# Fitting a nanobody to a cyclic nucleotide-binding domain

How do you bury greasy side chains on a surface that is also studded with charges? This site on a cyclic nucleotide-binding domain-containing protein from Planctomycetota combines helix and strand, with leucine, alanine and valine lying among arginine, lysine and glutamate. A binder has to cover the nonpolar parts without stranding polar groups away from water.

Target sequence: MLTRDFLRTVELFAPLSDKDADALIGIGREEIFQKGQVVFRERDPGAKLYLVLSGVVEIAKSGVSGAPAMSLARLGRGEILGEIAAFDGGPRSATAMAAVVQETRLFAWEMVDFNRYLAARPQAALIILSGLLKKLGTRLRKTSEAVQTLVRAL

Starting nanobody (VHH): EVQLVESGGGLVQPGGSLRLSCTTSTSLFRFMDVGWYRQAPGKQRELVASISDDGKTIYADSMKGRFTISRDNARNTVFLEMNNLTTEDTAVYYCNAFRLLLPGLPFNYWGQGTQVTVSS

Predicted structure:
């Protein structure tokens, strides 16, 4: 069960007012997965945004023409997944699967409901969207630095 | 060419402790997620613990707080501290470093493994 106290530990949501946090909790639901169960598949529509309450989600991309799947990341408690496809309306770029531990608990928001929440709550929208931009910017910066490191080694 | 070198394995009595190390010279190490896996004879290789490039840790259920993973990026090293060892922990322990830098440009490296044996 997602609580306000837990939401406060998640960087993306920590600055929300009590009212905005409670409303966000009210429009989602908990989903439980056993080890090996798929949360969403590569190329599925980006219909939901997820927060990991407990457990582990492995993000993997299928190999080219018969090659094995490749793990991209493991996400644990307090981490968000599915955000890119959910916000840009594109297909999922990778498969998400419950892994490592027997039980994984996610909190899920349908994007229709989430977008309605943001439209009705401009301060919450600013907080959440700014946080997502920072998260994506950090990921882009790390990738750029790794590419530069690789190029300099040539 | 990236090489991962595990060390710190050996023979230990039940209840004992070991500290495994995984070291590499690659300049990409600080961008990589690192995991410790183990494989006992006749069993599948399984994740023990992993640590992301920014220090977030994940542990398999069976470790029950006995193992601790940590990293020292300045020394390109990841550690696995193993306490209260039992004979069920006997296995070859492998280090894995992974990062998908770009679509189609994965960095996925395995070490040679270090043997851990827990027996009286």
């Amino acid at each position: 069960m997602l609580t306000r106290d837990f939401l406060r530990t998640v960087e993306l949501f920590a600055p929300l007012s009590d009212k905005d946090a409670d409303a966000l909790i009210g429009i989602g639901r908990e989903e439980i997965f056993q080890k090996g169960q798929v949360v969403f598949r590569e190329r599925d529509p980006g219909a939901k945004l997820y927060l990991v309450l407990s457990g582990v989600v492995e993000i993997a991309k299928s190999g080219v023409s018969g090659a094995p799947a490749m793990s991209l990341a493991r996400l644990g408690r307090g981490e968000i997944l599915g955000e890119i496809a959910a916000f840009d309306g594109g297909p999922r770029s990778a498969t998400a699967m419950a892994a490592v531990v027997q039980e994984t608990r996610l909190f899920a928001w349908e994007m229709v409901d989430f977008n309605r929440y943001l439209a009705a709550r401009p301060q919450a929208a600013l907080i959440i969207l700014s946080g997502l931009l920072k998260k994506l910017g950090t990921r882009l910066r790390k990738t750029s630095e790794a590419v530069q490191t690789l190029v300099r080694a040539l | 060419e990236v090489q991962l070198v595990e060390s710190g394995g050996g023979l230990v009595q039940p209840g004992g402790s070991l500290r495994l190390s995984c070291t590499t010279s690659t300049s990409l190490f600080r961008f990589m997620d690192v995991g410790w896996y183990r494989q006992a004879p006749g069993k599948q290789r399984e994740l023990v613990a992993s640590i992301s490039d920014d220090g977030k840790t994940i542990y398999a259920d069976s470790m029950k707080g006995r193992f601790t993973i940590s990293r020292d990026n300045a020394r390109n090293t990841v550690f696995l501290e193993m306490n209260n060892l039992t004979t069920e922990d006997t296995a070859v322990y492998y280090c894995n470093a992974f990062r998908l830098l770009l679509p189609g440009l994965p960095f996925n490296y395995w070490g040679q493994g270090t043997q851990v044996t827990v027996s009286s």

Structures and outcomes here are all computed, so each verdict reflects a predicted interface and not an assay. Numbering runs sequentially along each chain rather than following an antibody scheme. Mutations are always in the binder, and each design is built on the baseline, the best design so far.

## The three CDR loops

The first design combines R30G in CDR1, D53A and I58V in CDR2, and L105I in CDR3. The starting nanobody has no reliable placement on the target, so the old residues have no contacts to assign. Next to the baseline, this variant is predicted to bind worse. It doesn't settle either, leaving no structural explanation.

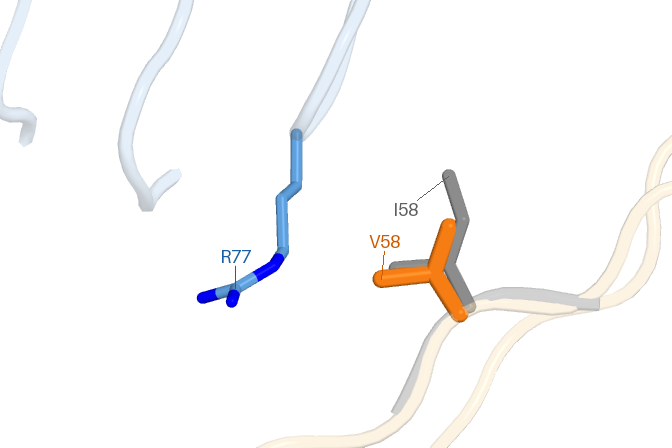
I58V near target R77, with the old binder laid onto the new pose; in close-ups the old side chain is gray, the new one orange and target residues blue. In every panel, a dashed line is a polar contact in that particular model; the text counts only contacts that most of the models share.

G104D replaces a CDR3 glycine, again with no trustworthy contacts. The model says it strengthens the interface, and it becomes the baseline. The nanobody now has a credible placement, yet D104 makes no consistent target contact. Aspartate may narrow the shapes the loop can adopt, but the contacts don't explain the gain.

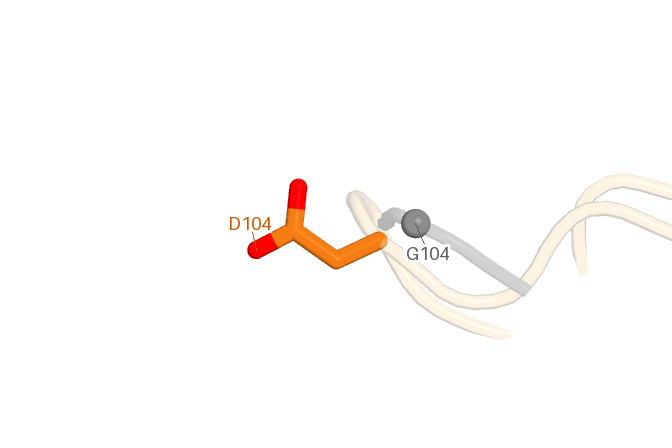
G104D, with no target residue close enough to draw.

P106G removes a CDR3 proline that rests on target M70. The binder ends up with about the same predicted binding, so the baseline stays. G106 has no lasting contact, and L101 lets go of target V147. Meanwhile, L101's backbone hydrogen-bonds to target T143, L102 packs against that threonine, and D104 forms a salt bridge with target K61. A looser loop seems to trade one set of contacts for another.

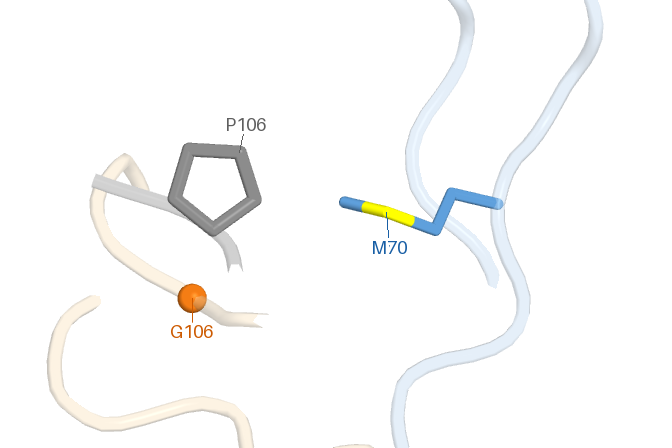
P106G beside target M70.

## Position 101, CDR2 and nearby contacts

L101F enlarges a CDR3 leucine that sits against T143, A146 and V147 on the target helix. Compared with the baseline, it is predicted to bind worse, and the placement becomes uncertain. Phenylalanine is also hydrophobic, so the likely trouble is fitting a rigid ring where leucine sat.

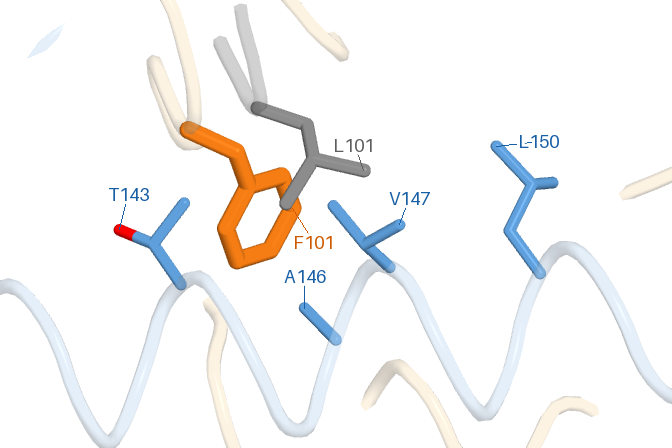
L101F with target T143, A146, V147 and L150.

S50Y changes a CDR2 serine that only grazes target R74. The model says this weakens the interface, and no dependable pose remains. Tyrosine can stack on arginine, but this spot may lack the room.

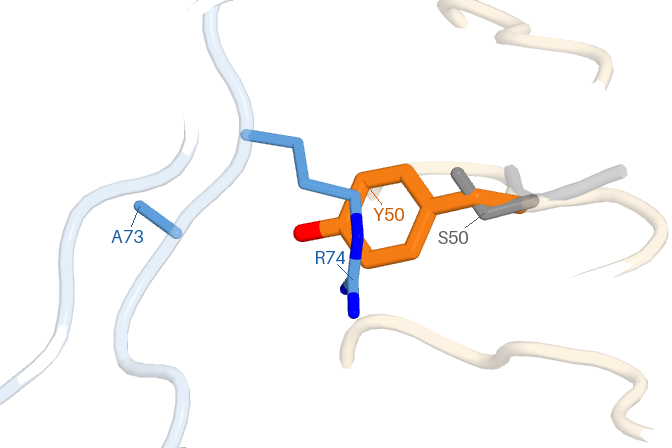
S50Y with target A73 and R74.

The next design carries S27I, D54T, F98M and P106A. In the baseline, S27 brushes target T149 and A153, D54 brushes K142, F98 lies on S71 and L72, and P106 lies on M70. Predicted binding ends up about where it was, and none is kept. I27 packs on target T149 and L150, T54 still skims K142, M98 extends its reach to A73 and R74, and A106 shifts to L72. Binder L101 and L102 make the same exchange of target V147 for T143 as with P106G. Broader contact evidently doesn't guarantee a gain.

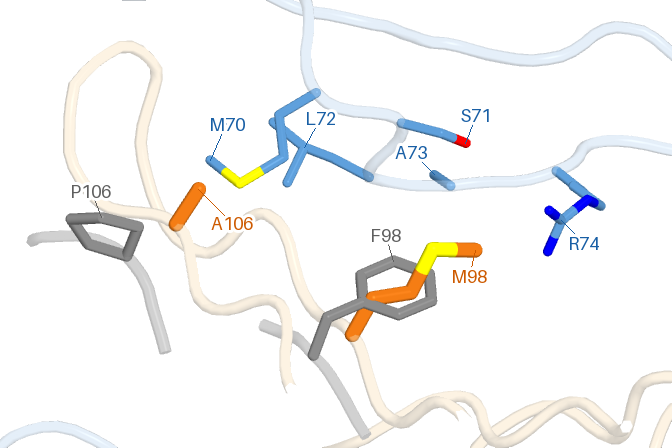
F98M and P106A along target M70 to R74.

D54F, I58S, L101P and F107L come together. D54 lightly touches target K142, I58 covers V56 and R74, L101 sits on the helix, and F107 meets L150. Against the baseline, this variant is expected to bind far worse, with no convincing pose. Serine gives up hydrophobic surface and proline constrains the backbone, but the blame can't be divided.

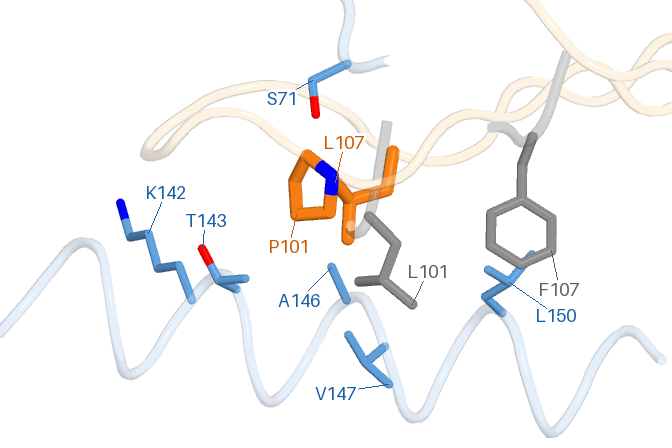
L101P and F107L with target S71, K142, T143, A146, V147 and L150.

Another design joins F31I, D53F, F98T and L101P. F31 in CDR1 lies across target E145, A146 and T149, D53 forms a salt bridge with K142, F98 covers S71 and L72, and L101 holds its helix patch. The model says the interface is much weaker and can't place the binder reliably. Losing both packing rings, a charge pair and the leucine offers several plausible causes.

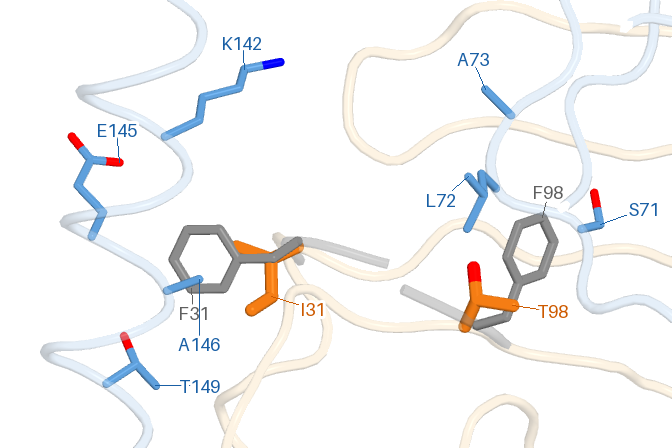
F31I and F98T laid onto the earlier design's pose, with target S71 to A73, K142, E145, A146 and T149.

L101T alone replaces the leucine on target T143, A146 and V147. The binder ends up binding far worse in the prediction, without a settled pose. Threonine is shorter, more polar and branched near the backbone. Together with L101F, this suggests the position needs leucine's particular reach and shape.

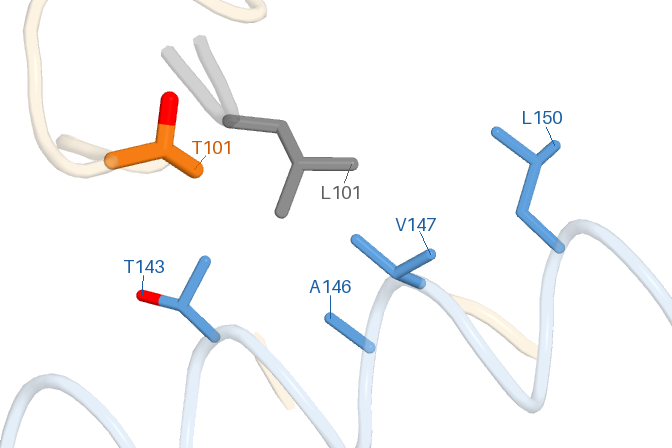
L101T with target T143, A146, V147 and L150.

Next come L28F, D54Y, I58G and L105D. L28 in CDR1 nestles against target A146, T149 and L150, D54 skims K142, I58 covers V56 and R74, and L105 has no regular partner. Next to the baseline, predicted binding is far worse and the pose is unreliable. Crowding at 28 or a gap at 58 could contribute, though neither is tested alone.

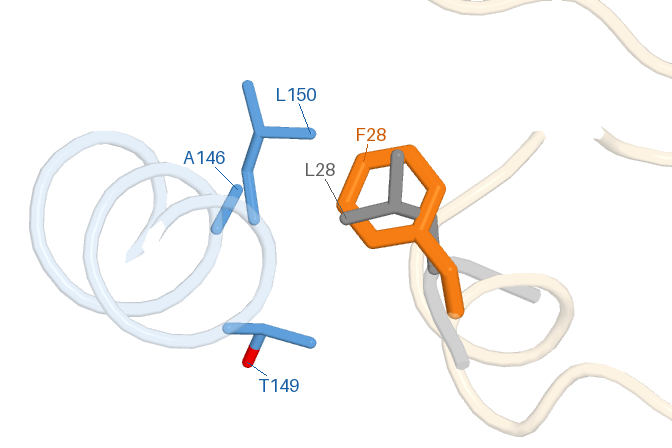
L28F laid onto the earlier design's pose, with target A146, T149 and L150.

## The charged residues

R30N replaces the CDR1 arginine that forms a salt bridge with target E145. The model says this weakens the interface, leaving the placement in doubt. Short, neutral asparagine can't reproduce the charge pair, which probably helps hold this baseline in position.

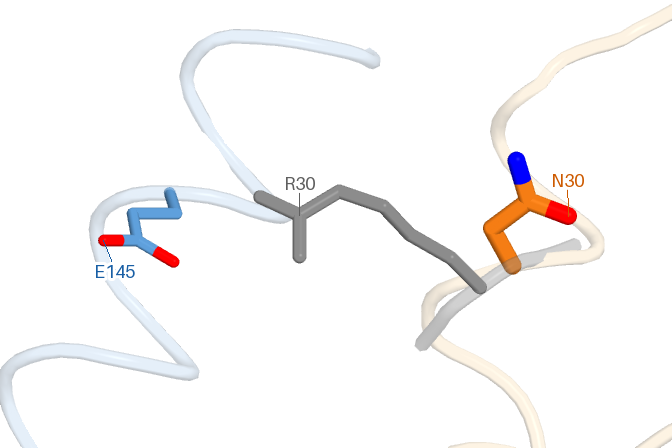
R30N beside target E145.

S50D returns to the serine grazing target R74. The binder ends up with worse predicted binding and no firm pose, despite the apparent charge match. Since tyrosine also loses ground, the position may simply suit something small and neutral. Burying a carboxylate is costly unless its geometry is good.

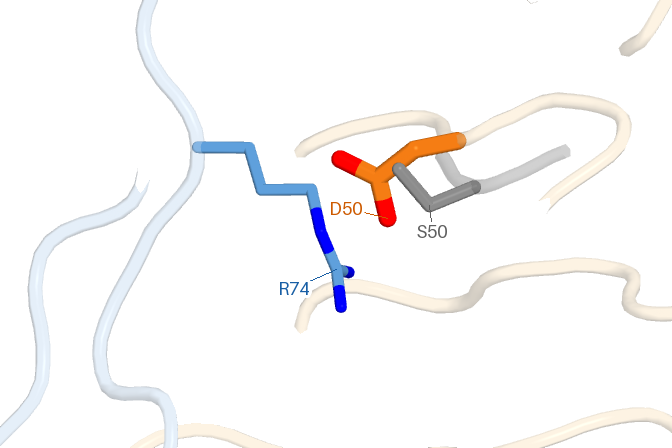
S50D beside target R74.

## CDR3 along the target strand

This design combines K56R in CDR2 with F98L, L100G and N108D in CDR3. K56 forms a salt bridge with target E79, F98 covers S71 and L72, L100 also rests on L72, and N108 has no persistent contact. Compared with the baseline, it is predicted to bind far better, and it becomes the new baseline.

R56 keeps the salt bridge and adds packing against target E79. L98 reaches R74 as well as S71 and L72, while G100 only brushes L72, R139 and T143. D108 packs on target M70 and S71 and hydrogen-bonds to the S71 backbone. Elsewhere, binder D33 gains a backbone hydrogen bond with target R74, Y37 settles on R74, and E46 meets target V101. Binder L47 leaves target V100, and D61 loses V101 and Q102. Smaller side chains may let CDR3 lie closer to the strand, but the credit belongs to the set.

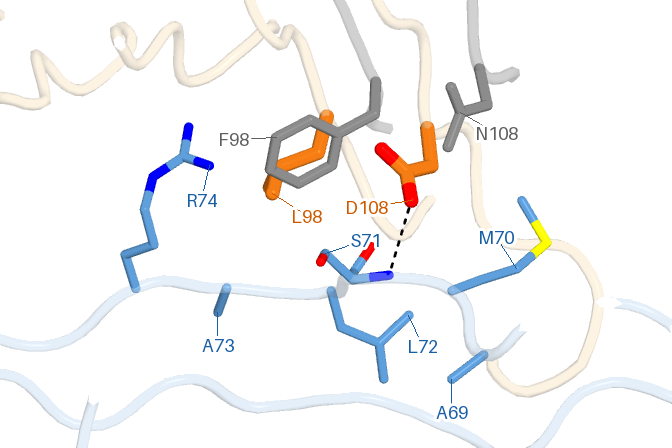
F98L and N108D along target A69 to R74.

L101K, P103S, P106R and D108R all change CDR3. L101 now only skims target T143 and A146, P103 skims K61, P106 lies on M70 and L72, and D108 holds S71 and M70. The model says the interface is greatly weakened, with no trustworthy pose. Added positive charge may be unwelcome near the target's lysines and arginines, and losing prolines could reshape the loop.

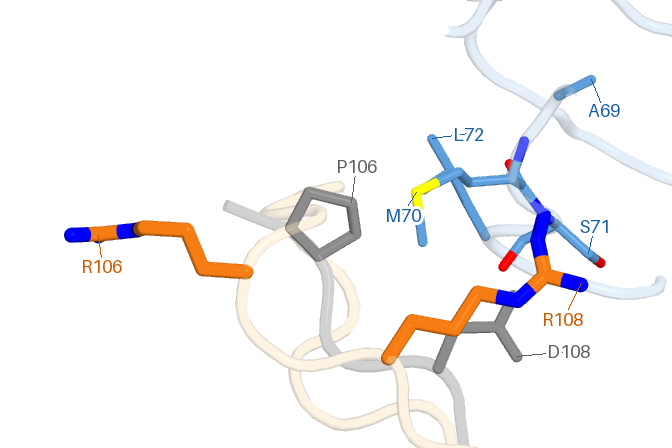
D108R and P106R along target A69 to L72.

L98F, R99F and G100S alter consecutive CDR3 residues. L98 covers target S71, L72 and R74, R99 brushes R139, K142 and T143, and G100 brushes L72, R139 and T143. The binder ends up with far worse predicted binding. F98 still packs along the strand and adds A73, but F99 only grazes A146 and S100 only L72. Binder D33 loses its hydrogen bond with target R74, and D108 stops packing on S71. The extra bulk plausibly disturbs the fit along the strand.

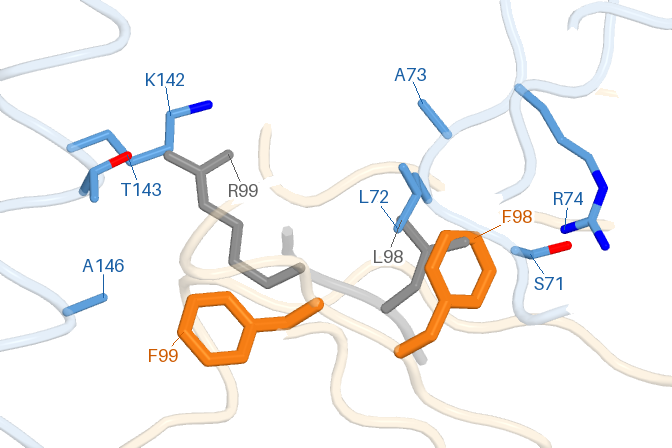
L98F and R99F with target S71 to R74, K142, T143 and A146.

## CDR1 and CDR3 against the helix

L28R, F31G and D108T come as a set. L28 packs on target A146, T149 and L150, F31 on E145, A146 and T149, and D108 holds the strand at M70 and S71. Next to the baseline, the variant is expected to bind far worse and has no reliable placement. It puts charge on a largely nonpolar patch, removes a ring and alters a hydrogen-bonding side chain, any of which could matter.

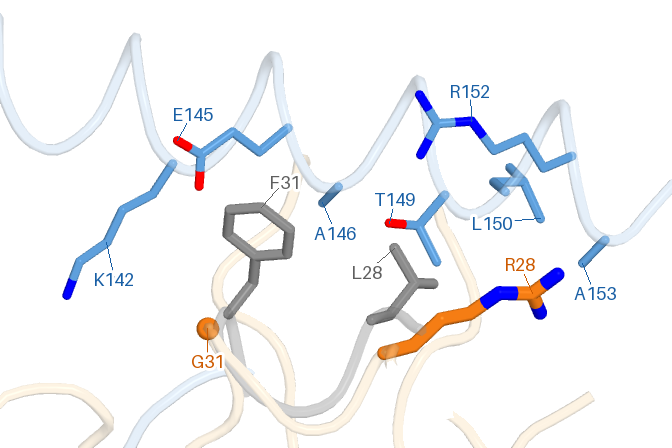
L28R and F31G with target K142, E145, A146, T149, L150, R152 and A153.

L28I, P106G and F107M change the leucine on target A146, T149 and L150, the proline on M70 and L72, and a phenylalanine now just grazing S71 and L150. The model says they greatly strengthen the interface, and all are kept. I28 covers the same patch, G106 makes only light contact with M70 and L72, and M107 packs on L150. Binder G100 gains a backbone-to-backbone hydrogen bond with target L72, L101's backbone bonds to T143, and Y37 packs on E58. Flexibility may let CDR3 seat itself better. Still, P106G alone makes little difference on an earlier baseline, so it can't be singled out.

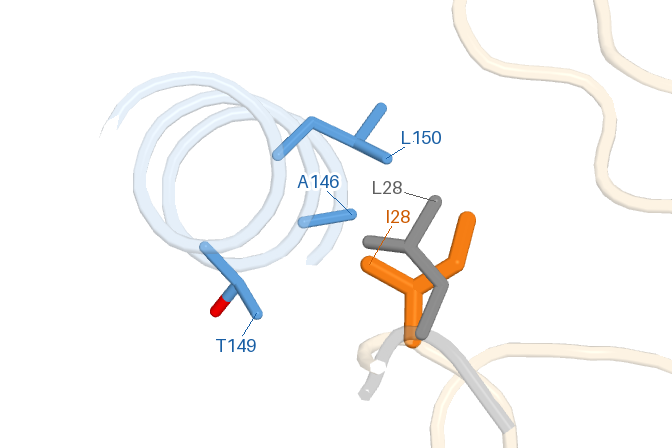
L28I with target A146, T149 and L150.

## The whole interface

That design is the best overall, with a confident interface and far better predicted binding than the start. It carries L28I, K56R, F98L, L100G, G104D, P106G, F107M and N108D.

Final nanobody: EVQLVESGGGLVQPGGSLRLSCTTSTSIFRFMDVGWYRQAPGKQRELVASISDDGRTIYADSMKGRFTISRDNARNTVFLEMNNLTTEDTAVYYCNALRGLLPDLGMDYWGQGTQVTVSS

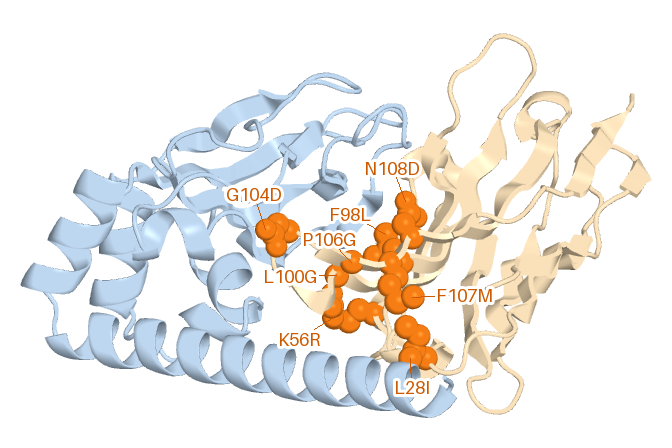
The final complex, with the target pale blue, the binder pale orange and side chains that differ from the start as orange spheres.

On the target helix, the predictions favor hydrophobic coverage: I28 over A146, T149 and L150, F31 over E145 and A146, M107 on L150, and L101 at T143. Along the target strand from S71 to R74, they favor compact L98, glycine at 100 with its backbone paired to L72, and D108 hydrogen-bonding to S71. Target R74 is a hub, with hydrogen bonds from binder D33, Y37 and N96 and packing from L47, S50 and I58.

The favored charge pairs are binder D53 with target K142 and binder R56 with target E79. Aspartate at 104 helps on its own and ends up against target K61 and S93. R30 is worth keeping, although its salt bridge is absent from the final model.

The clearest things to avoid are a ring or a short polar residue at 101, and bulk or negative charge at 50. From grouped mutations, and so less certainly, the predictions also disfavor added positive charge in CDR3, more bulk at 98 to 100, and stripping hydrophobic side chains from 28, 31 and 58.